Editing a nanobody against a halobacterial DUF192 protein

The target is a DUF192 domain-containing protein from unclassified Halobacteriales.

Target sequence: MEIVHQESGEPLATTVEIADTRLARARGLMFRQSIPDDDALVLSYDGQSTRRLHMLFVPFDIDAIWLADGVVQATKRLPAWIGHGRAVADTVVELPVGAADGVEPGDHVRLAQTGQSRSSHVQ

Starting nanobody (both chains are numbered sequentially, without an antibody scheme): EVQLVESGGGLVQPGGSLRLSCAASGRTFSLFAMAWFRQAPGQEREFVAGILVGDGGTLYADSVRGRFTNSRDNSKNTLYLQMNSLRAEDTAVYYCAALDWDFEYPDNLLAIFAYWGQGTLVTVSS

Computed backbone of the complex, before any changes:
């Protein structure tokens, strides 16, 4: 599974972790030492509402993308420990710093299966 | 509500060891994380170590990694900080803090923690 920025055709991440329970979303990236260059953590919610991110116990910077129905609502670079942000979203994508370069509000971002004829790095 | 009570502070020589305890009581089922902070005179309160209540994941400040061990008693809602190889710069009031599941996101790291103990003094001195 990968995350694709449709306007550029570029993958934002090729290894995707889904957090779709309240516990997993609350944990987020907390207590990890780093996030690998091709990884994403996807916070998946039921419905759209204001989704707040914090960087408490996250000792590295990240790029974050808020999505509503696959449409980018906001992007923000969040500094370690003190970063925070929010937007109305049903999905939040947390990425290594730099991965969201070139992604703008109004762009389209989707999750895609990588098991067909593409080179697979998801496993 | 949750109440936090620290204990175990005291005077210790450089190179010595000390174990701090933080007992949590009240509505502890709502807790998400617990942490140790410390404050030396004239300094801002700084993060020392944290632990996730559910799965026990731990994080340490760089200044204490390898010397301090954060742990939780599996049945008592008690957070421990084992401090080894103590140095003069570890002298501070140590505070236990806790964060529950529905925390707000203020602009201030310390304000995120809803519950704080009163602190326990650790003095590292010859």
């Amino acid at each position: 599974m990968e995350i694709v920025h449709q306007e550029s055709g570029e993958p934002l991440a090729t290894t995707v972790e889904i957090a779709d329970t309240r516990l997993a979303r609350a944990r987020g990236l907390m207590f990890r030492q780093s996030i690998p260059d091709d990884d994403a953590l996807v916070l998946s919610y039921d419905g759209q509402s204001t989704r707040r991110l914090h960087m408490l116990f996250v000792p590295f910077d990240i790029d974050a993308i808020w999505l509503a129905d696959g449409v980018v609502q906001a992007t923000k670079r969040l500094p370690a420990w003190i970063g925070h942000g929010r937007a109305v979203a049903d999905t939040v994508v947390e990425l290594p710093v730099g991965a969201a370069d070139g992604v703008e509000p109004g762009d389209h971002v989707r999750l895609a299966q990588t098991g067909q004829s593409r080179s697979s790095h998801v496993q | 509500e949750v109440q936090l009570v620290e204990s175990g502070g005291g005077l210790v020589q450089p190179g010595g060891s000390l174990r701090l305890s933080c007992a949590a009581s009240g509505r502890t089922f709502s807790l998400f994380a617990m942490a140790w902070f410390r404050q030396a005179p004239g300094q801002e309160r700084e993060f020392v170590a944290g632990i996730l209540v559910g799965d026990g994941g731990t994080l340490y400040a760089d200044s204490v990694r390898g010397r301090f061990t954060n742990s939780r008693d599996n049945s008592k809602n008690t957070l421990y900080l084992q401090m080894n190889s103590l140095r003069a710069e570890d002298t501070a009031v140590y505070y236990c803090a806790a964060l529950d599941w529905d925390f707000e996101y203020p602009d201030n790291l310390l304000a995120i923690f809803a519950y704080w103990g009163q602190g326990t003094l650790v003095t590292v001195s010859s």

All structures and binding changes here are computed predictions, not measurements.

Trial 1 makes Gly57Ser in CDR2 and Ile112Tyr in CDR3 of the starting nanobody, which has no reliable pose and so no assignable contacts. The pair is predicted to improve binding greatly and becomes the reference. Ser57 hydrogen-bonds to target Arg27 and rests against target Phe31, while Tyr112 packs on target Leu56. Either new anchor could help settle the pose.

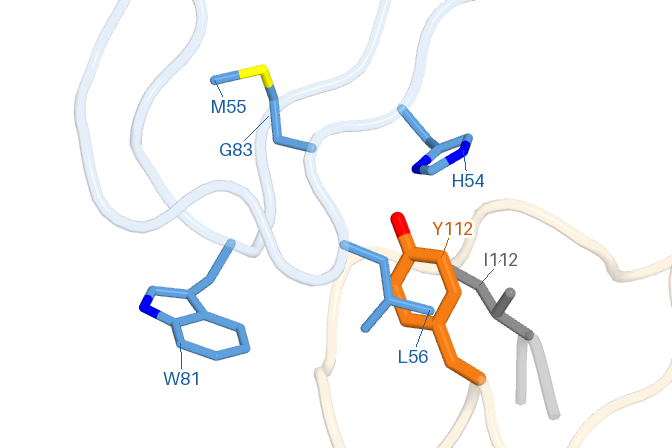
Ile112Tyr near target His54, Leu56 and Trp81, with the old side chain gray, the new one orange and target residues blue. These views use one predicted model apiece and draw its polar contacts as dashes; a bond that most other predictions lack is treated as absent in the text.

Trial 2 tries Phe32Leu in CDR1 and Leu59Trp in CDR2. Phe32 touches target Met30, and Leu59 sits among target Phe31, Phe57, Pro59 and Trp81. The variant is a far poorer predicted binder and is dropped. No dependable pose remains. Tryptophan may overfill that hydrophobic cluster, though losing the ring at 32 could also matter.

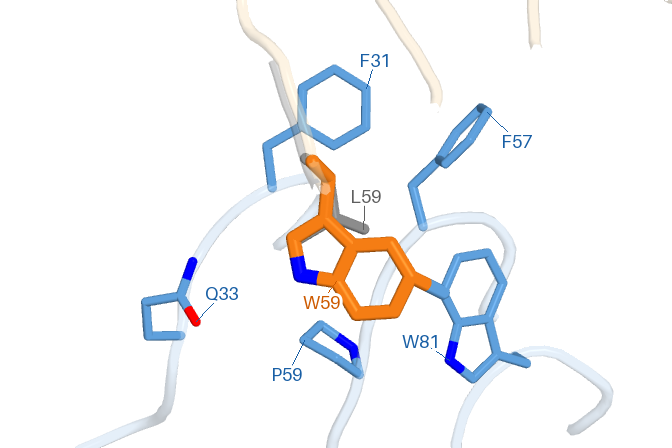
Leu59Trp with target Phe31, Phe57, Pro59 and Trp81.

Trial 3 combines Leu52Ser in CDR2 with Trp101Ala and Tyr112Leu in CDR3. On the target, Leu52 touches Arg27 and Phe31, Trp101 the helical Leu23 and Ala26, and Tyr112 Leu56. The edits are predicted to impair binding and are not kept. Leu112 still reaches Leu56, but Ser52 retains only Phe31 and Ala101 makes no lasting contact. The smaller side chains probably leave the target helix underpacked.

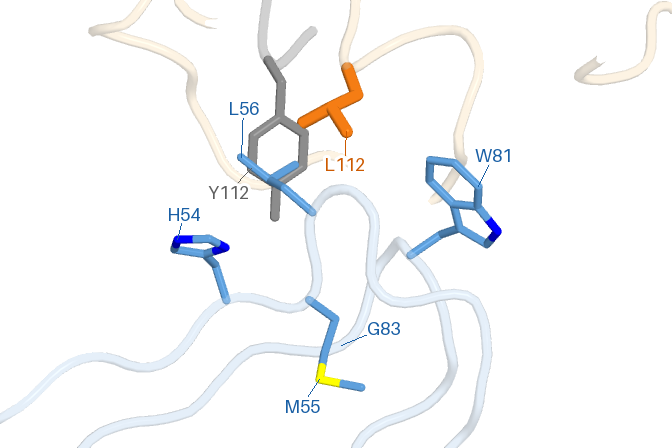
Tyr112Leu beside target His54, Leu56 and Trp81.

Trial 4 makes Pro106Ser, Asp107Arg and Leu109Ser in CDR3. Pro106 grazes target Ile82 and His84, Asp107 hydrogen-bonds to that histidine, and Leu109 packs on target Trp81. Predicted binding diminishes, so the reference stands. Neither serine holds a contact, and Arg107 only brushes target Arg52 and His84. Likely costs are the lost hydrogen bond, a positive charge near Arg52 and the loss of nonpolar cover for Trp81.

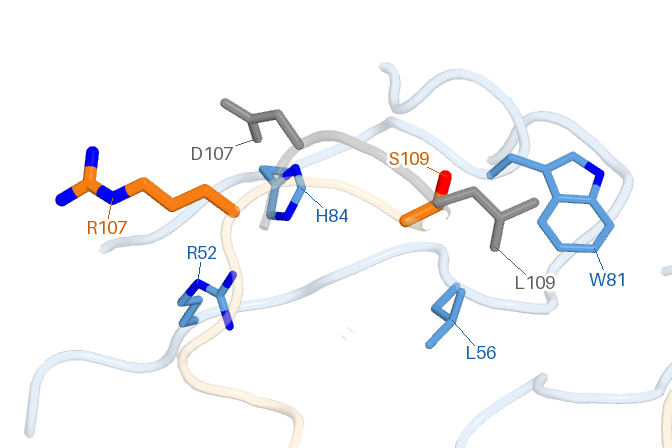
Asp107Arg and Leu109Ser near target Arg52, Trp81 and His84, with the old binder laid onto the new pose.

Trial 5 introduces Gly50Lys, Leu59Ile and Leu109Ile. Gly50, in CDR2, lightly touches target Phe31 and Phe57, while both leucines contact target Trp81. The set is predicted to destabilize the complex severely and is discarded. The pose becomes uncertain. A long, charged lysine crowded against aromatic rings is a plausible cause, but it is not tested alone.

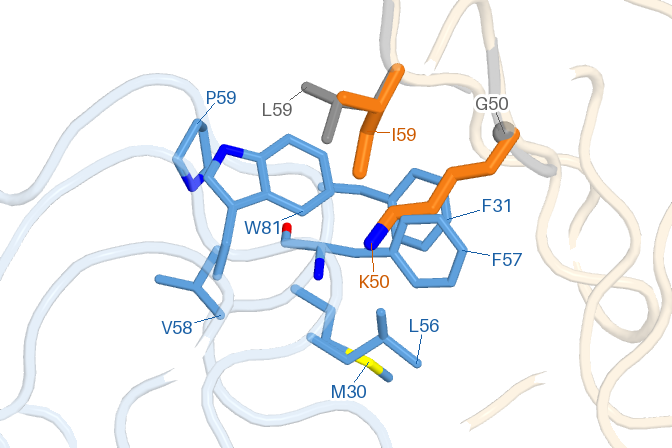
Leu59Ile and Gly50Lys near target Phe31, Phe57 and Trp81, with the variant laid onto the reference pose.

Trial 6 pairs Ser57Asp with Leu109Ala, replacing the residues that hydrogen-bond to target Arg27 and pack on target Trp81, respectively. This is a poorer predicted binder and is set aside. Asp57 forms a salt bridge with Arg27, and Ala109 still touches Trp81. The bridge may add little because binder Asp55 already pairs with that arginine, and alanine offers less surface than leucine.

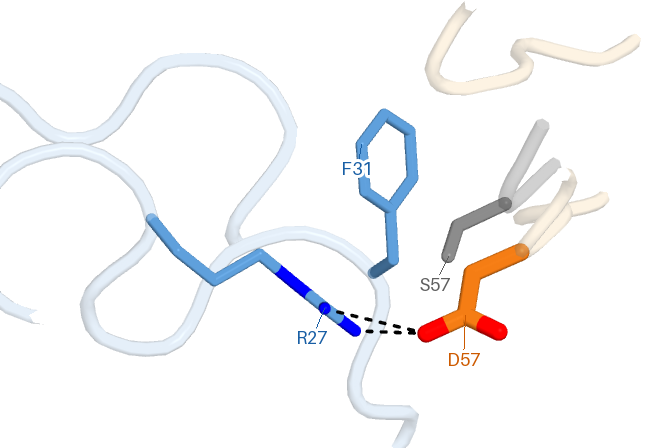
Ser57Asp beside target Arg27 and Phe31.

Trial 7 tests Gly50Ser and Ile51Tyr in CDR2. Both original residues skim target Phe31, and Gly50 also skims target Phe57. Predicted binding is essentially unchanged, and the reference stays. Ser50 packs on both rings, whereas Tyr51 has no persistent contact. A small side chain seems to fit at 50, its gain perhaps offset by losses elsewhere, such as binder Phe47 leaving target Phe57.

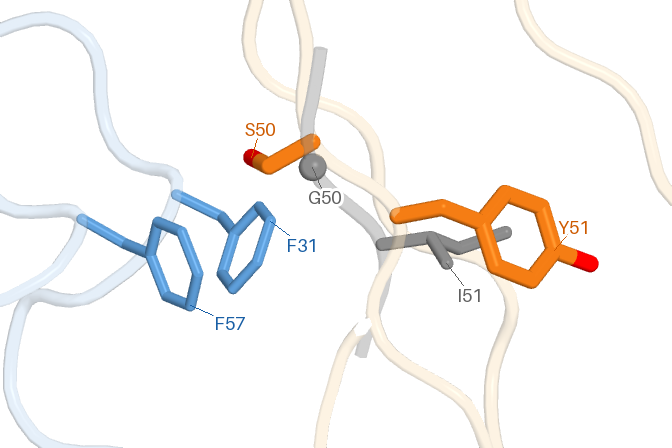
Gly50Ser and Ile51Tyr near target Phe31 and Phe57.

Trial 8 makes Asp55Asn, Leu59Ile and Tyr105Gly. Asp55 forms the salt bridge to target Arg27, Leu59 fills the hydrophobic cluster, and Tyr105 in CDR3 lies along the target strand at Arg52, Leu53 and His54. The combination is predicted to diminish binding and is dropped. Ile59 keeps leucine's partners, but Asn55 disengages, Gly105 merely grazes Arg52, and the hydrogen bonds from binder Ser57 and Asp107 disappear. The missing charge and ring are the likelier causes.

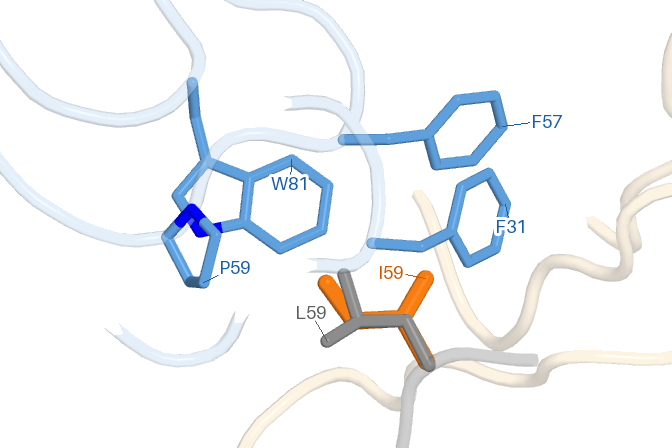
Leu59Ile among target Phe31, Phe57, Pro59 and Trp81.

Trial 9 brings together Thr58Ala, Trp101Phe and Phe113Trp. Thr58 in CDR2 skims target Phe31, Trp101 meets target Leu23 and Ala26, and Phe113 in CDR3 packs on target Leu56 and Phe57. The result is a poorer predicted binder, so it is not adopted. Ala58 and Trp113 keep their predecessors' contacts, while Phe101 loses the helix. Like alanine, phenylalanine may lack the reach of tryptophan there.

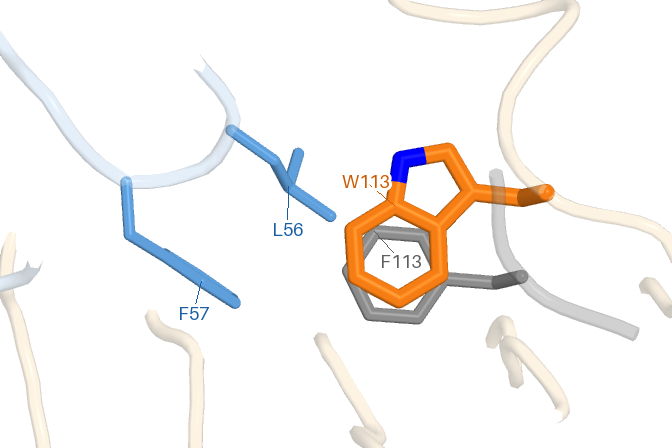
Phe113Trp against target Leu56 and Phe57.

Trial 10 applies Glu104Tyr and Tyr105Trp in CDR3. Glu104 brushes target Arg52, and Tyr105 covers the strand from that arginine to His54. The pair is predicted to impair binding, leaving the reference in place. Trp105 touches the same strand residues, and Tyr104 finds no steady partner. Removing a negative charge near Arg52 may hurt, or the larger ring may fit less well.

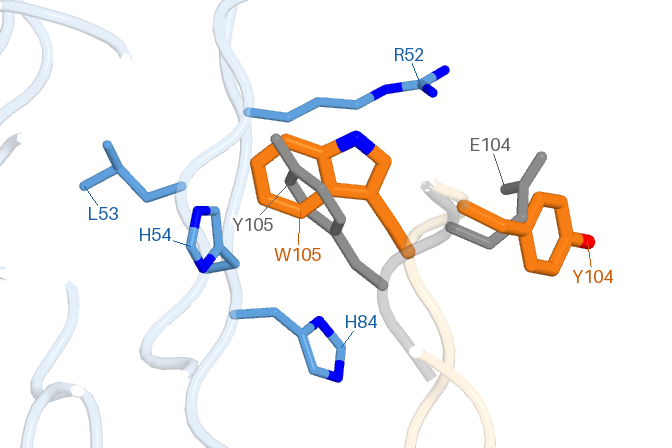
Tyr105Trp and Glu104Tyr near target Arg52, Leu53, His54 and His84.

Trial 11 makes Leu52Pro and Tyr112Ile, the latter restoring the starting residue. Leu52 contacts target Arg27 and Phe31, and Tyr112 contacts target Leu56. The edits are predicted to destabilize the complex and are not retained. Both replacements keep those partners, yet binder Ser57 loses its hydrogen bond and its packing. Proline may distort CDR2, and tyrosine may suit 112 better than either aliphatic residue tried.

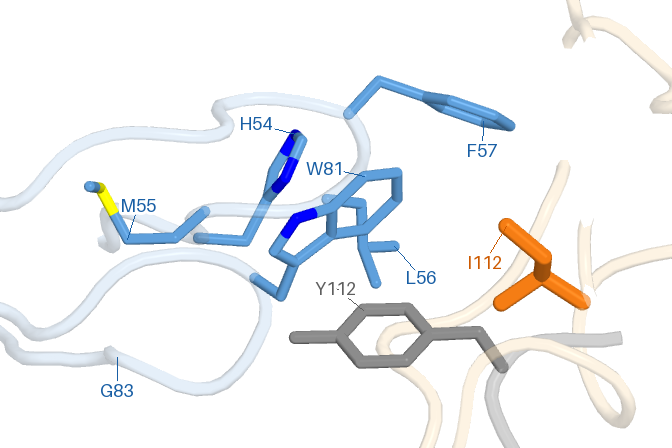
Tyr112Ile near target His54, Leu56, Phe57 and Trp81.

Trial 12 tries Pro106Ser and Asn108Val in CDR3. Pro106 lightly touches target Ile82 and His84, and Asn108 has no regular partner. The pair is predicted to boost binding and becomes the reference. Ser106 keeps the light contacts, Val108 grazes Ile82, and binder Phe103 gains target Leu56, although binder Trp101 leaves target Leu23. These small shifts do not clearly explain the gain, which may come from loop shape.

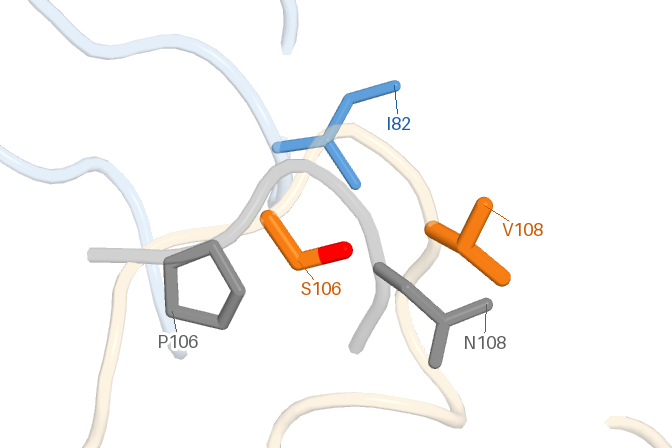
Pro106Ser and Asn108Val beside target Ile82.

Trial 13 combines Phe103Ile and Asp107Ser in CDR3. Phe103 packs on target His54 and Leu56, and Asp107 hydrogen-bonds to target His84. Predicted binding is sharply impaired, and the edits are discarded. No trustworthy pose emerges, possibly because the loop gives up an aromatic contact and a polar anchor at once.

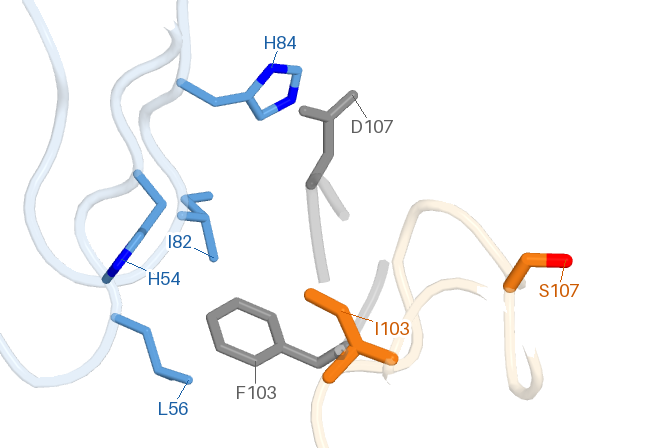
Phe103Ile and Asp107Ser near target His54, Leu56 and His84, with the variant laid onto the reference pose.

Trial 14 makes Leu52Val, Leu59Trp and Phe103Leu. On the target, Leu52 meets Arg27 and Phe31, Leu59 the cluster around Phe57, and Phe103 His54 and Leu56. This much poorer predicted binder is also dropped. Its placement is unreliable, as in the earlier trial with Trp59. Crowding is again plausible, though the two smaller replacements may contribute.

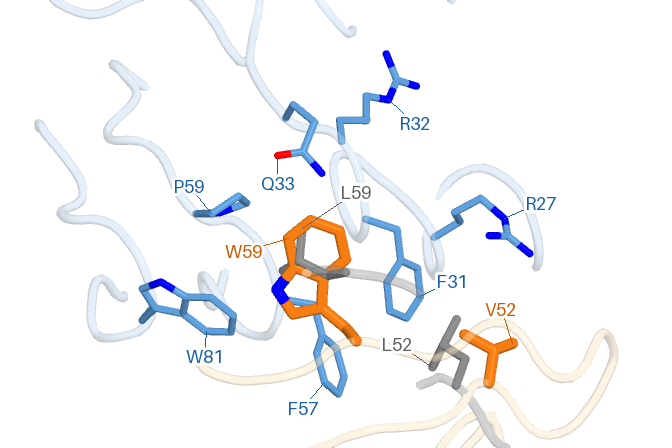
Leu59Trp and Leu52Val near target Arg27, Phe31, Phe57 and Trp81.

Trial 15 pairs Phe103Leu with Ser106Arg. Phe103 rests on target His54 and Leu56, while Ser106 skims target Ile82 and His84. The edits are predicted to diminish binding greatly, and the reference holds. The pose is again unresolved. Every variant lacking the ring at 103 behaves this way, suggesting that it matters, although each carries other edits.

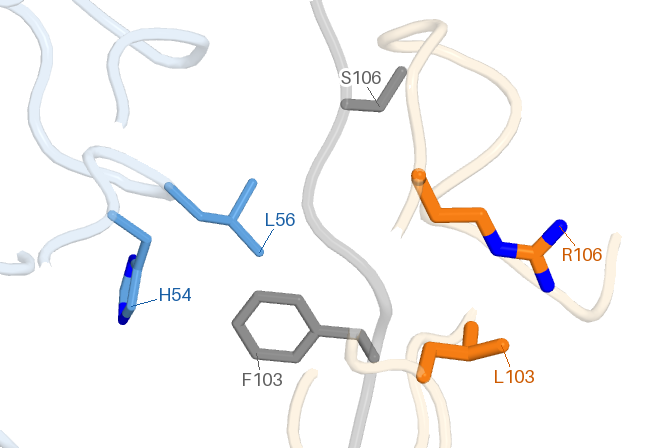
Phe103Leu near target His54 and Leu56, with the variant laid onto the reference pose.

Trial 16 introduces Leu52Phe and Gly54Ile in CDR2 and Tyr105Phe in CDR3. Leu52 touches target Arg27 and Phe31, Gly54 has no stable contact, and Tyr105 lies on target Arg52, Leu53, His54 and His84. The set is predicted to stabilize the complex and becomes the reference. Phe52 adds target Leu23 and Met30, Ile54 also reaches Leu23, and Phe105 keeps tyrosine's partners. Binder Leu99 and Phe113 pick up target Leu56, and Trp101 picks up target Ala26. Broader nonpolar packing probably helps, though no edit is isolated.

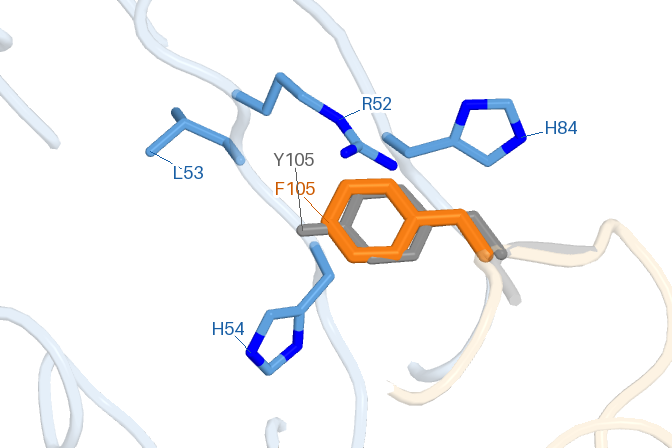
Tyr105Phe along target Arg52, Leu53, His54 and His84.

Trial 17 tests Phe52Trp and Ser106Asn. Phe52 packs on target Leu23, Arg27, Met30 and Phe31, and Ser106 brushes target Ile82 and His84. The variant is a far poorer predicted binder and is not kept. Trp52 loses Leu23, Asn106 disengages, and binder Phe32, Ser57 and Phe105 each shed packing. Tryptophan may be too bulky here, displacing its neighbors.

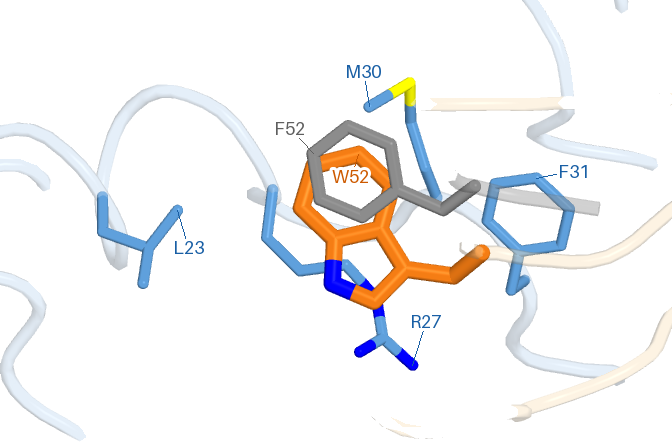
Phe52Trp among target Leu23, Arg27, Met30 and Phe31.

Trial 18 makes Phe52Ser and Leu109Ile. Phe52 spans the target helix and adjoining loop, and Leu109 sits on target Trp81. The pair is predicted to impair binding, so the reference remains. Ile109 keeps Trp81 and adds target Ile82, and binder Trp101 regains target Leu23, but Ser52 touches only target Phe31. The lost aromatic packing likely outweighs those gains.

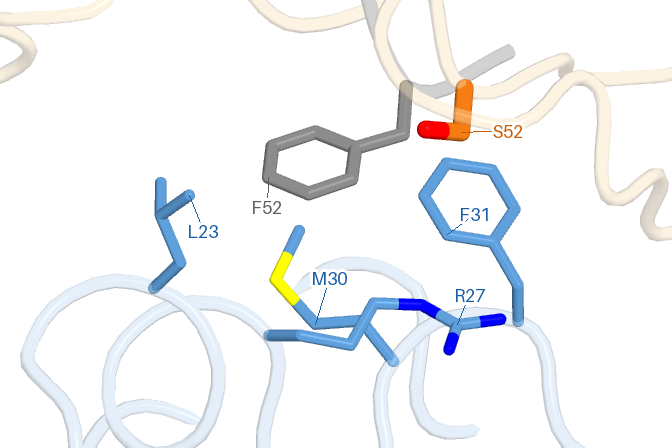
Phe52Ser near target Leu23, Arg27, Met30 and Phe31.

The best design comes from trial 16 and carries Leu52Phe, Gly54Ile, Gly57Ser, Tyr105Phe, Pro106Ser, Asn108Val and Ile112Tyr. It has a confidently modelled interface and is a far better predicted binder than the start.

Final sequence: EVQLVESGGGLVQPGGSLRLSCAASGRTFSLFAMAWFRQAPGQEREFVAGIFVIDGSTLYADSVRGRFTNSRDNSKNTLYLQMNSLRAEDTAVYYCAALDWDFEFSDVLLAYFAYWGQGTLVTVSS

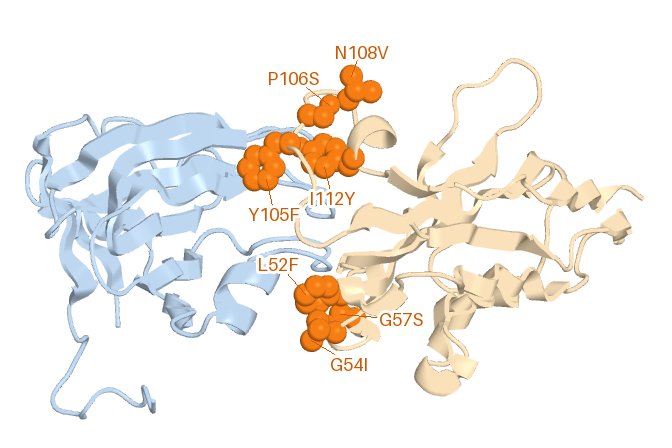
The whole final complex, with the target pale blue, the binder pale orange and side chains that differ from the start as orange spheres.

The predictions favor broad nonpolar packing with a few polar anchors, though the roles of single positions are inferred from combined edits. Around the target helix and adjoining loop, they favor binder Phe52 across Leu23, Arg27, Met30 and Phe31, with Ile54 on Leu23, Trp101 on Ala26 and Phe32 on Met30. Target Arg27 takes a salt bridge from Asp55 and a hydrogen bond from Ser57.

The target's hydrophobic loops suit a medium-sized aliphatic residue, Leu59, among Phe31, Phe57, Pro59 and Trp81. Binder Ala33, Ala35, Phe47 and Phe113 also meet Phe57, Leu109 covers Trp81, and Leu99, Tyr112 and Phe113 surround Leu56. The target strands favor aromatic rings, with binder Phe103 on His54 and Phe105 along Arg52 to His54. Binder Asp107 hydrogen-bonds to target His84, and framework Arg65 to target Gln33.

On the binder, the predictions argue against tryptophan at 52 or 59, lysine at 50, shrinking 52, 101 or 109, removing the rings at 103, 105 or 112, and giving up the aspartates at 55 and 107.